# Minibinder variants against a Flavobacteriaceae branching enzyme

The target is the 1,4-alpha-glucan branching enzyme from Flavobacteriaceae.

Target sequence: MNSDELKTTDNHTTIKNWVEARDGVPAMTEGIANTSMAGKMLRINFHNNKENLSNISWDVFFEIFDENNFQLLYDDRTIDGKKSNYYQFVKKGDL

Starting binder: SEEERRVRKFRDKLLKSVKKMVKRREKEFGVRITPRVINLADDALLVVLQDKDQGFTPVEVPPDKNGNFDKKEIVRQADEALKNFLEAQ

Predicted starting complex, target first:
Amino acid sequence: MNSDELKTTDNHTTIKNWVEARDGVPAMTEGIANTSMAGKMLRINFHNNKENLSNISWDVFFEIFDENNFQLLYDDRTIDGKKSNYYQFVKKGDL
Amino acid sequence: SEEERRVRKFRDKLLKSVKKMVKRREKEFGVRITPRVINLADDALLVVLQDKDQGFTPVEVPPDKNGNFDKKEIVRQADEALKNFLEAQ
Repeated sequence: MNSDELKTTDNHTTIKNWVEARDGVPAMTEGIANTSMAGKMLRINFHNNKENLSNISWDVFFEIFDENNFQLLYDDRTIDGKKSNYYQFVKKGDL
Repeated sequence: SEEERRVRKFRDKLLKSVKKMVKRREKEFGVRITPRVINLADDALLVVLQDKDQGFTPVEVPPDKNGNFDKKEIVRQADEALKNFLEAQ
């Protein structure tokens, strides 16, 4: 039953596992980044995104992620034999 | 944090309106729908309409050019999305 709901997590291992199971890598949008805007530039690159993305390390990803008090909202379903890539970054106080 | 309070208050008002729309669709289709309104990191709003047994339909709503949201229009879009989601099941 709960497997059909969107899930949230701030657990680094859970996020890595979910992303890597879908052949994703951590990334940021290209551009001039500073500390105050880094959270808005955070992305996951599933290699079919039309944005200009620069891949980053998981260490850099989670530093930005944690500093901005994010959770990953994600779809853990398999739909028609394909794993869903749907995700959003949300702030913890907004759930 | 004043901006955070303003956003939270709008979200609460929006959720109340979405719940009212959802109750009408629950009776029409004989289902149970859990609505959520979530503030995304990029300042858009996400309305999630979750059916326990059939999955969910998300409705992403960016702010307008002035950073504002139109509650009535959001509810209209969410209602249309929910109706389409339930009819496709």

All structures here are computer models, and every effect on binding is predicted from them rather than measured.

## The polar contacts with target K40, D94 and R77

Round 1 makes two replacements in the binder, N39H and D43Q. N39, on the first strand, rests against target D94, while D43, on the second, forms a salt bridge with target K40. Should both be adopted, the target is predicted to be held more weakly, so the starting binder remains the parent sequence. The variant has no reliable bound model. Neutral glutamine cannot keep the salt bridge, but either replacement could be responsible.

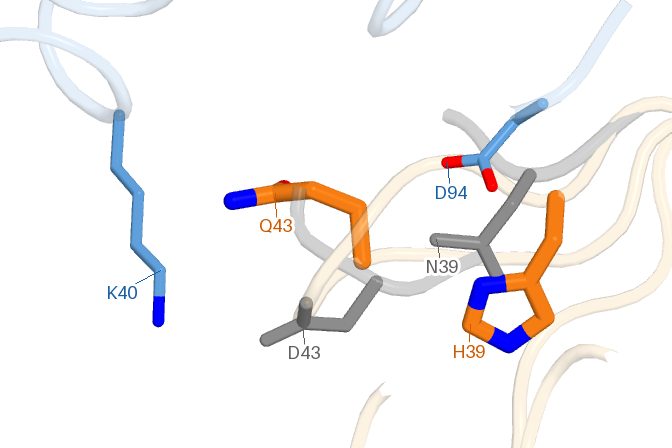
D43Q and N39H near target K40 and D94, with old side chains gray, new ones orange and target residues blue. These views use one predicted model apiece and draw its polar contacts as dashes; the description keeps to bonds found in a majority of the models.

Round 2 combines R11Y and F56Q. R11, in the first helix, pairs with the charge of target D94 and hydrogen-bonds to its backbone. F56, on the third strand, lies against target L6, D75 and R77. Provided both replacements are present, the binder's hold is expected to loosen. The new contacts are uncertain, and the lost charge and lost aromatic ring are both plausible causes.

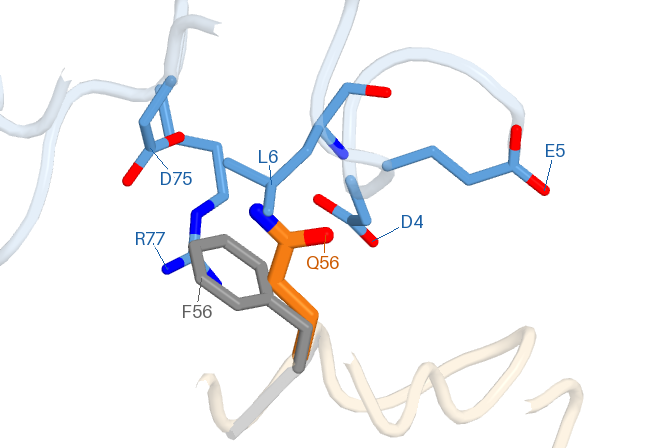
F56Q among target D4, E5, L6, D75 and R77.

Round 3 tries D43Y alone, again changing the partner of target K40. Computationally, this binder compares unfavorably with the parent sequence. It finds no convincing placement, perhaps because a bulky neutral ring is a poor substitute for a carboxylate beside lysine.

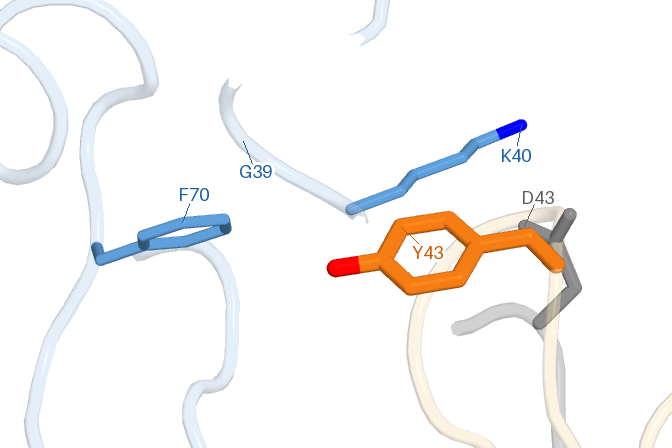
D43Y beside target G39, K40 and F70.

Round 4 pairs R11Y, at the salt bridge to target D94, with D53A, at a loop residue that grazes target M1. Should these be adopted, a weaker grip is predicted. The binding geometry is unresolved. Both variants containing Y11 fall behind, which casts suspicion on the tyrosine, although neither isolates it.

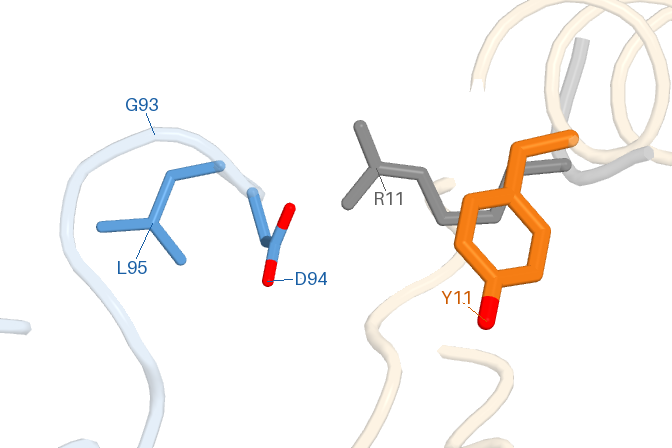
R11Y near target G93, D94 and L95.

Round 5 introduces D12K in the first helix and Q54G in the third strand, where neither old residue touches the target consistently. With both present, the modelled hold tightens, and this becomes the parent sequence. G54 makes a backbone hydrogen bond to target R77, while K12 has no lasting contact. Glycine may let the backbone turn toward R77, though the charge reversal at position 12 could also contribute.

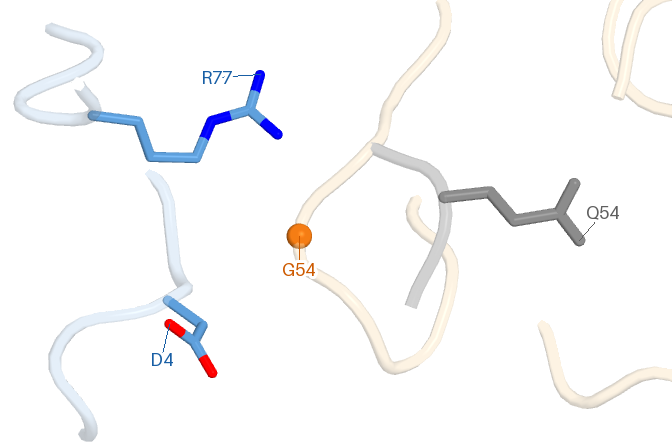
Q54G with target D4 and R77.

Round 6 tests D43G. In the current parent sequence, D43 forms salt bridges with both target K40 and K91. Computationally, the glycine variant binds far less favorably. No dependable complex emerges. Glutamine, tyrosine and glycine differ widely in size but all lack a negative charge, so charge is probably what this position needs.

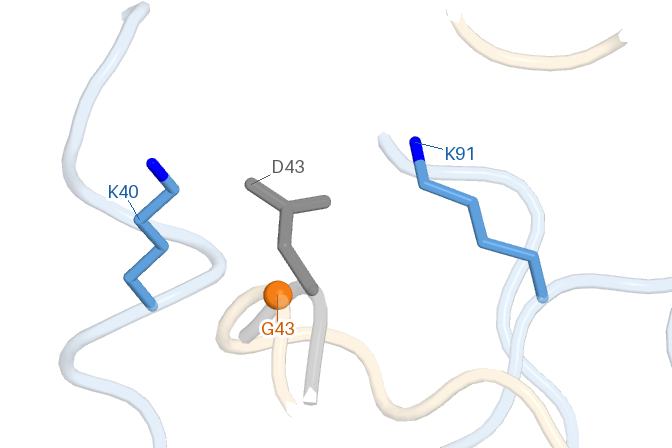
D43G near target K40 and K91.

Round 7 makes D53K, at a loop aspartate that now has no regular target partner. Should it be adopted, the target is expected to be held more tightly, and K53 is carried forward. The lysine only brushes target D4. Exchanging a negative charge for a positive one near the acidic target D4 and E5 may help even without a fixed salt bridge.

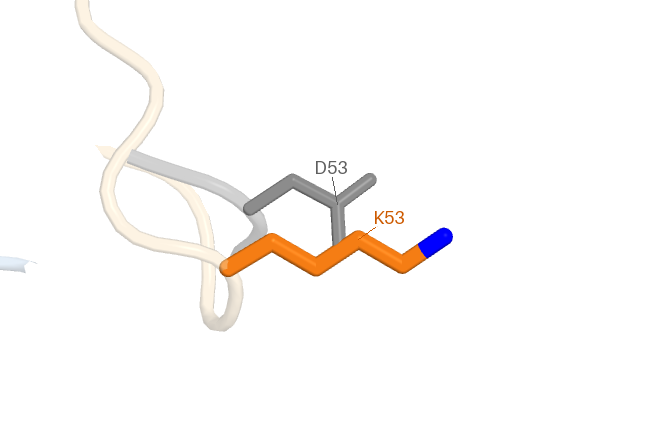
D53K, with no target residue close enough to be drawn.

## The binder's sheet and first helix

Round 8 combines G54N and F56L. G54 supplies the backbone bond to target R77, and F56 sits against target L6, D75, R77 and Y86. Provided both replacements are present, the hold is predicted to loosen sharply. The variant cannot be placed reliably. Leucine may cover this patch less well than a flat ring, or asparagine may restrict the backbone; the pair leaves that open.

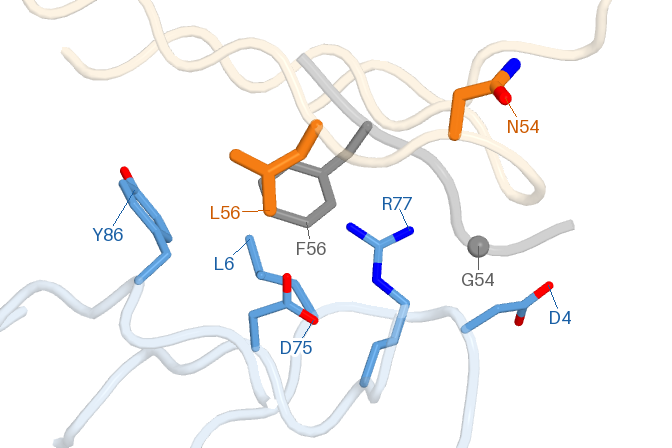
F56L and G54N with target D4, L6, D75, R77 and Y86.

Round 9 tries L46V on the second strand, where leucine lightly touches target L73, Y86 and Q88. In the calculations, this binder fares much worse than the parent sequence. There is no trustworthy bound structure, and such faint contacts do not explain so large a loss. One possibility is that the shorter, beta-branched valine disturbs the packing of neighboring side chains.

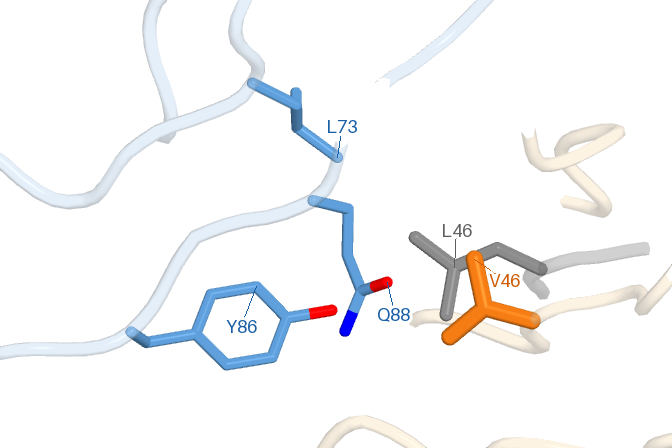
L46V facing target L73, Y86 and Q88.

Round 10 makes R11M. In this parent sequence, R11 has lost its original bridge to target D94 and has no consistent partner. Should methionine be adopted, tighter binding is predicted, and it joins the parent sequence. M11 settles against target L95, as does binder K12. Binder R36 also gains a hydrogen bond to the backbone of target L6, and binder I38 reaches target D94. A flexible, nonpolar side chain likely suits the target's terminal leucine better than an unpaired arginine does.

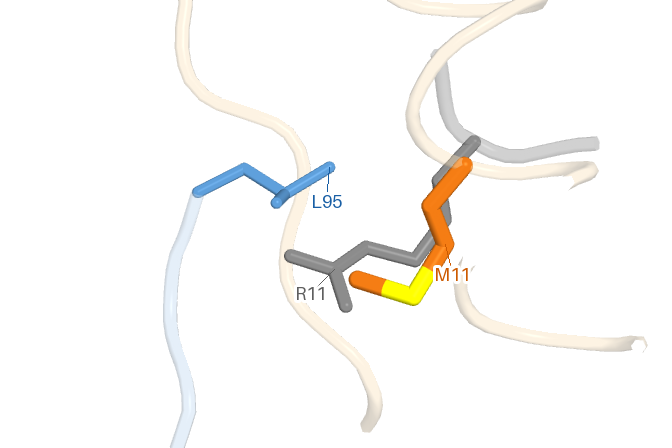
R11M beside target L95.

Round 11 tests A41S. This loop alanine nestles against target F70 and F89 and shares a backbone hydrogen bond with F89. Provided serine is present, the computed hold loosens greatly. The variant's position on the target is unclear. Serine adds little bulk, so the likely cost is burying a hydroxyl against aromatic rings, away from water.

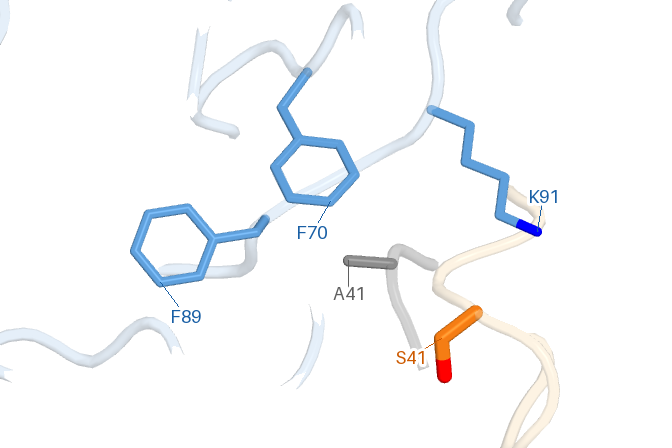
A41S near target F70, F89 and K91.

Round 12 combines R36S and F56G. R36, on the first strand, bonds to the backbone of target L6 and forms a salt bridge with target D94, while F56 covers target L6, D75, R77 and Y86. Computationally, this binder compares very unfavorably with the parent sequence. No clear binding mode remains. Both replacements remove large side chains that engage target L6, and either could account for the loss.

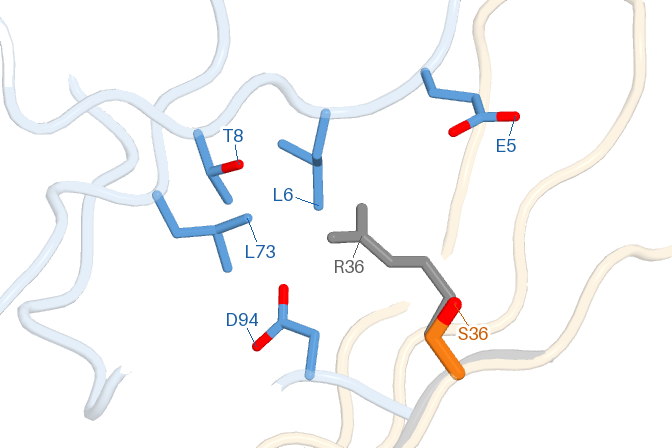
R36S with target E5, L6, T8, L73 and D94.

Round 13 brings K12R and A41R, where K12 leans on target L95 and A41 meets target F70 and F89. Should both be adopted, the target is expected to be held far more weakly. The modelling settles on no arrangement. Given the serine result, a long, charged arginine in alanine's small nonpolar site is the likelier cause, although K12R is not tested alone.

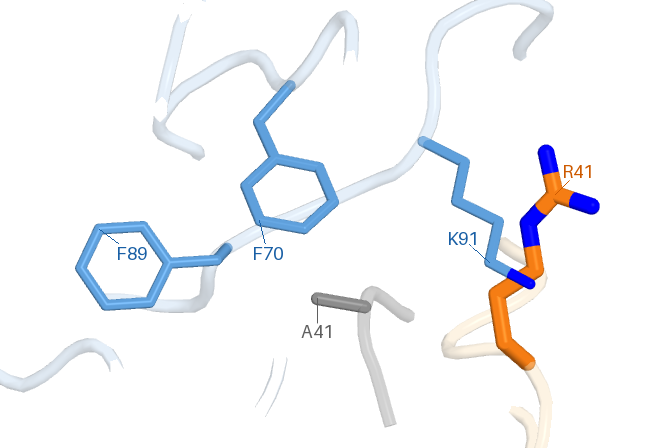
A41R near target F70, F89 and K91.

Round 14 makes D42E and G54S. Loop residue D42 skims target K40, and G54 bonds through its backbone to target R77. With both replacements present, the predicted hold becomes much looser. E42 gains a salt bridge with target R43, but S54 has no steady contact, so a new ion pair is no guarantee of a better interface. Together with round 8, this suggests that position 54 prefers glycine, though both rounds include a second replacement.

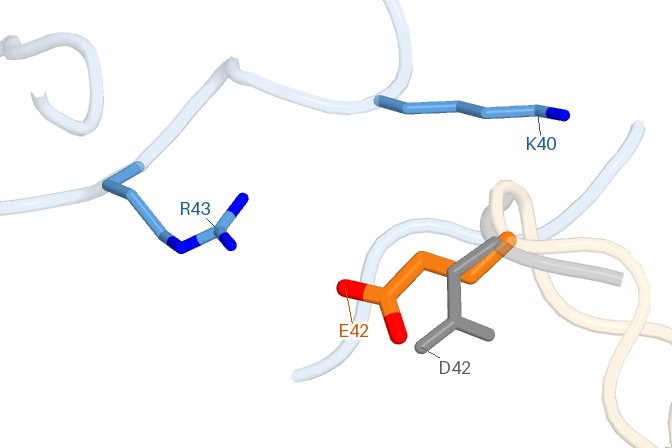
D42E with target K40 and R43.

Round 15 combines I38F and P58T. I38, on the first strand, contacts target L73, V90 and D94, and P58, on the third, rests on target Y86. Computationally, this binder compares favorably with the parent sequence and takes its place. F38 keeps the isoleucine's partners and extends to target T8. T58 only grazes target Y86, and binder F56 loses contact with target D75. Fuller packing by the larger ring is a plausible explanation, but the gain belongs to the pair.

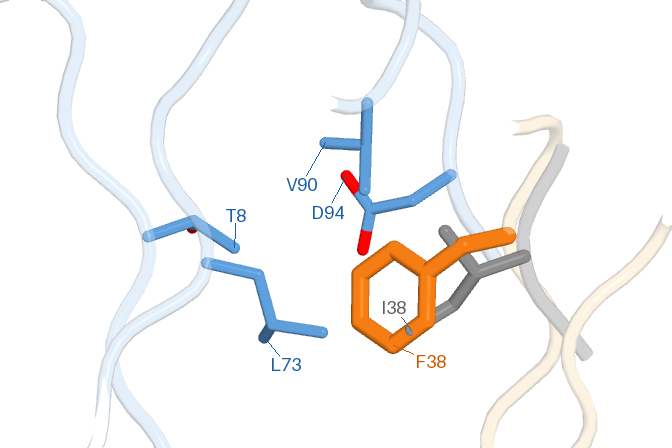
I38F among target T8, L73, V90 and D94.

Round 16 tries L46Y, with the leucine still in glancing contact with target L73, Y86 and Q88. Should tyrosine be adopted, a far weaker hold is predicted. Its contacts cannot be assigned with confidence. Since both smaller valine and larger tyrosine do badly, leucine's particular shape probably matters, perhaps for the binder's own packing.

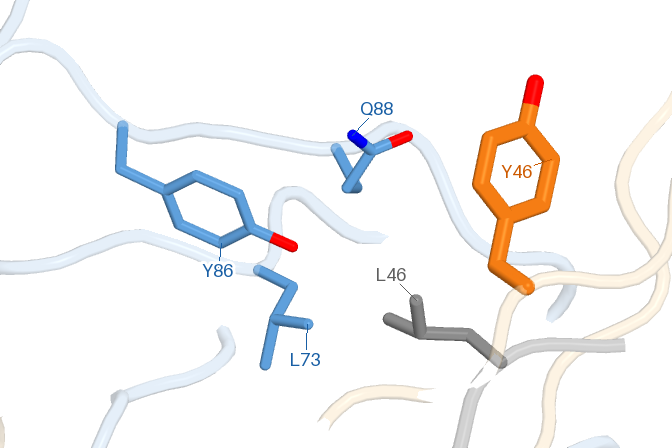
L46Y facing target L73, Y86 and Q88.

## The interface rim and the helix surfaces

Round 17 makes R8Q in the first helix, where arginine lightly brushes target K92 and G93. Provided glutamine is present, the hold is expected to stay about the same, so the parent sequence keeps R8. Q8 retains those faint contacts and also skims target L95, suggesting that neither side chain contributes much.

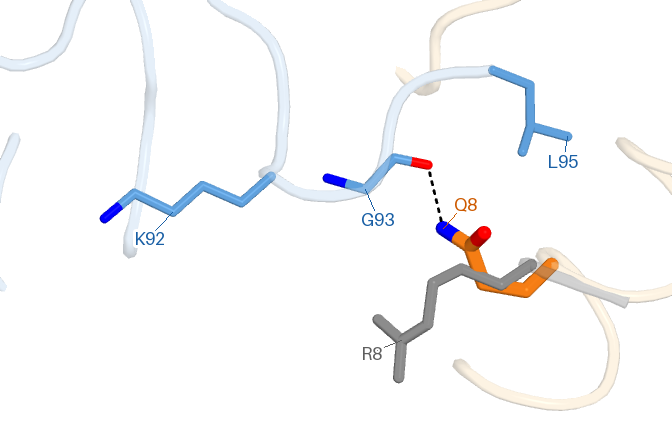
R8Q near target K92, G93 and L95.

Round 18 tests K53N, at the loop lysine just within reach of target D4 and R77. Computationally, this variant binds comparably to the parent sequence, and K53 stays. Asparagine makes the same marginal contacts. Because a neutral residue does about as well, the gain in round 7 may owe more to removing aspartate than to adding a positive charge.

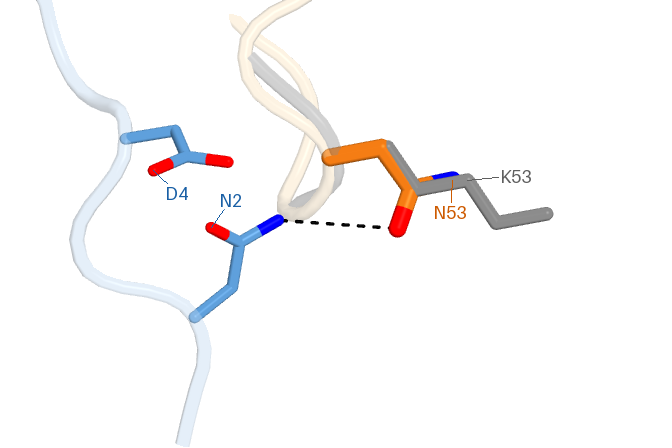
K53N beside target N2 and D4.

Round 19 combines K13R and R76K, in the binder's first and second helices, neither in regular contact with the target. Should both be adopted, the target is predicted to be held about equally tightly, and the parent sequence is unchanged. The new residues also stay clear of the target and preserve the charge, which probably explains the result.

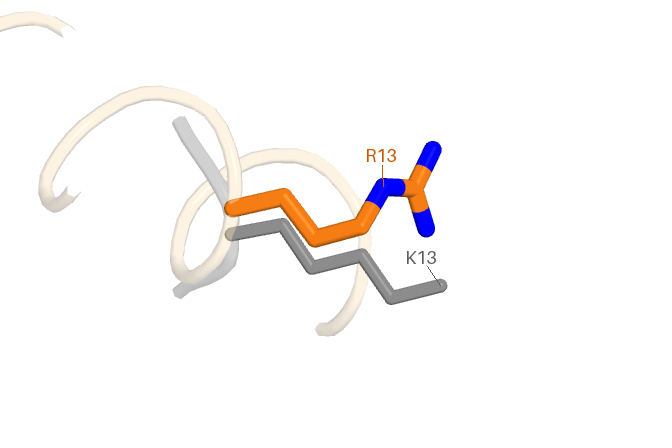
K13R, with no target residue close enough to be drawn.

## The whole interface

The best design is the parent sequence from round 15. It carries R11M, D12K, I38F, D53K, Q54G and P58T, and its predicted binding is far better than that of the starting binder.

Final binder: SEEERRVRKFMKKLLKSVKKMVKRREKEFGVRITPRVFNLADDALLVVLQDKKGGFTTVEVPPDKNGNFDKKEIVRQADEALKNFLEAQ

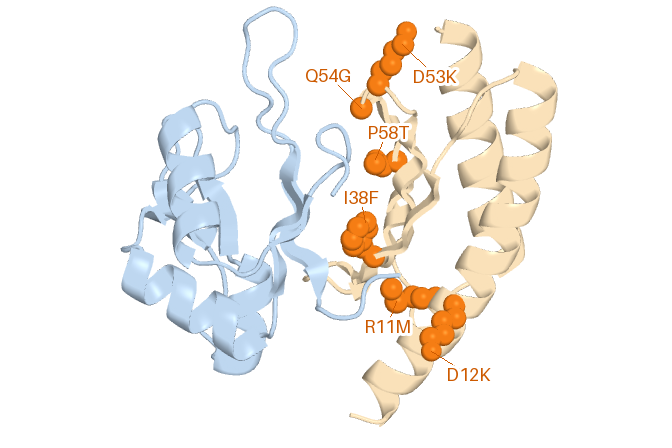
The final complex, with the target pale blue, the binder pale orange and side chains that differ from the start as orange spheres.

The predictions favor a binder whose first strand and following loop run along the target's C-terminal stretch, with backbone hydrogen bonds from binder V37, N39 and A41 to target L95, K91 and F89, respectively. Nonpolar side chains surround this pairing: a small alanine at 41 against target F70 and F89, leucine at 46, and methionine at 11, which joins binder K12 and L15 around target L95. Phenylalanine appears to suit position 38, over target L73 and V90, and position 56, against target L6 and Y86, though that evidence comes from paired replacements.

Among the polar positions, the models favor aspartate at 43 to meet target K40 and K91, and a neutral or positive residue at 53. The best design also uses glycine at 54 for a backbone bond to target R77, R36 for salt bridges to target E5 and D94, and Q50 for bonds to the backbone of target D4 and L6. Binder positions 8, 13 and 76 tolerate the replacements tried. The predictions argue against removing the charge at 43, putting a polar residue at 41, resizing L46 or leaving an acid at 53, and, less directly, against giving up G54 or the ring at 56.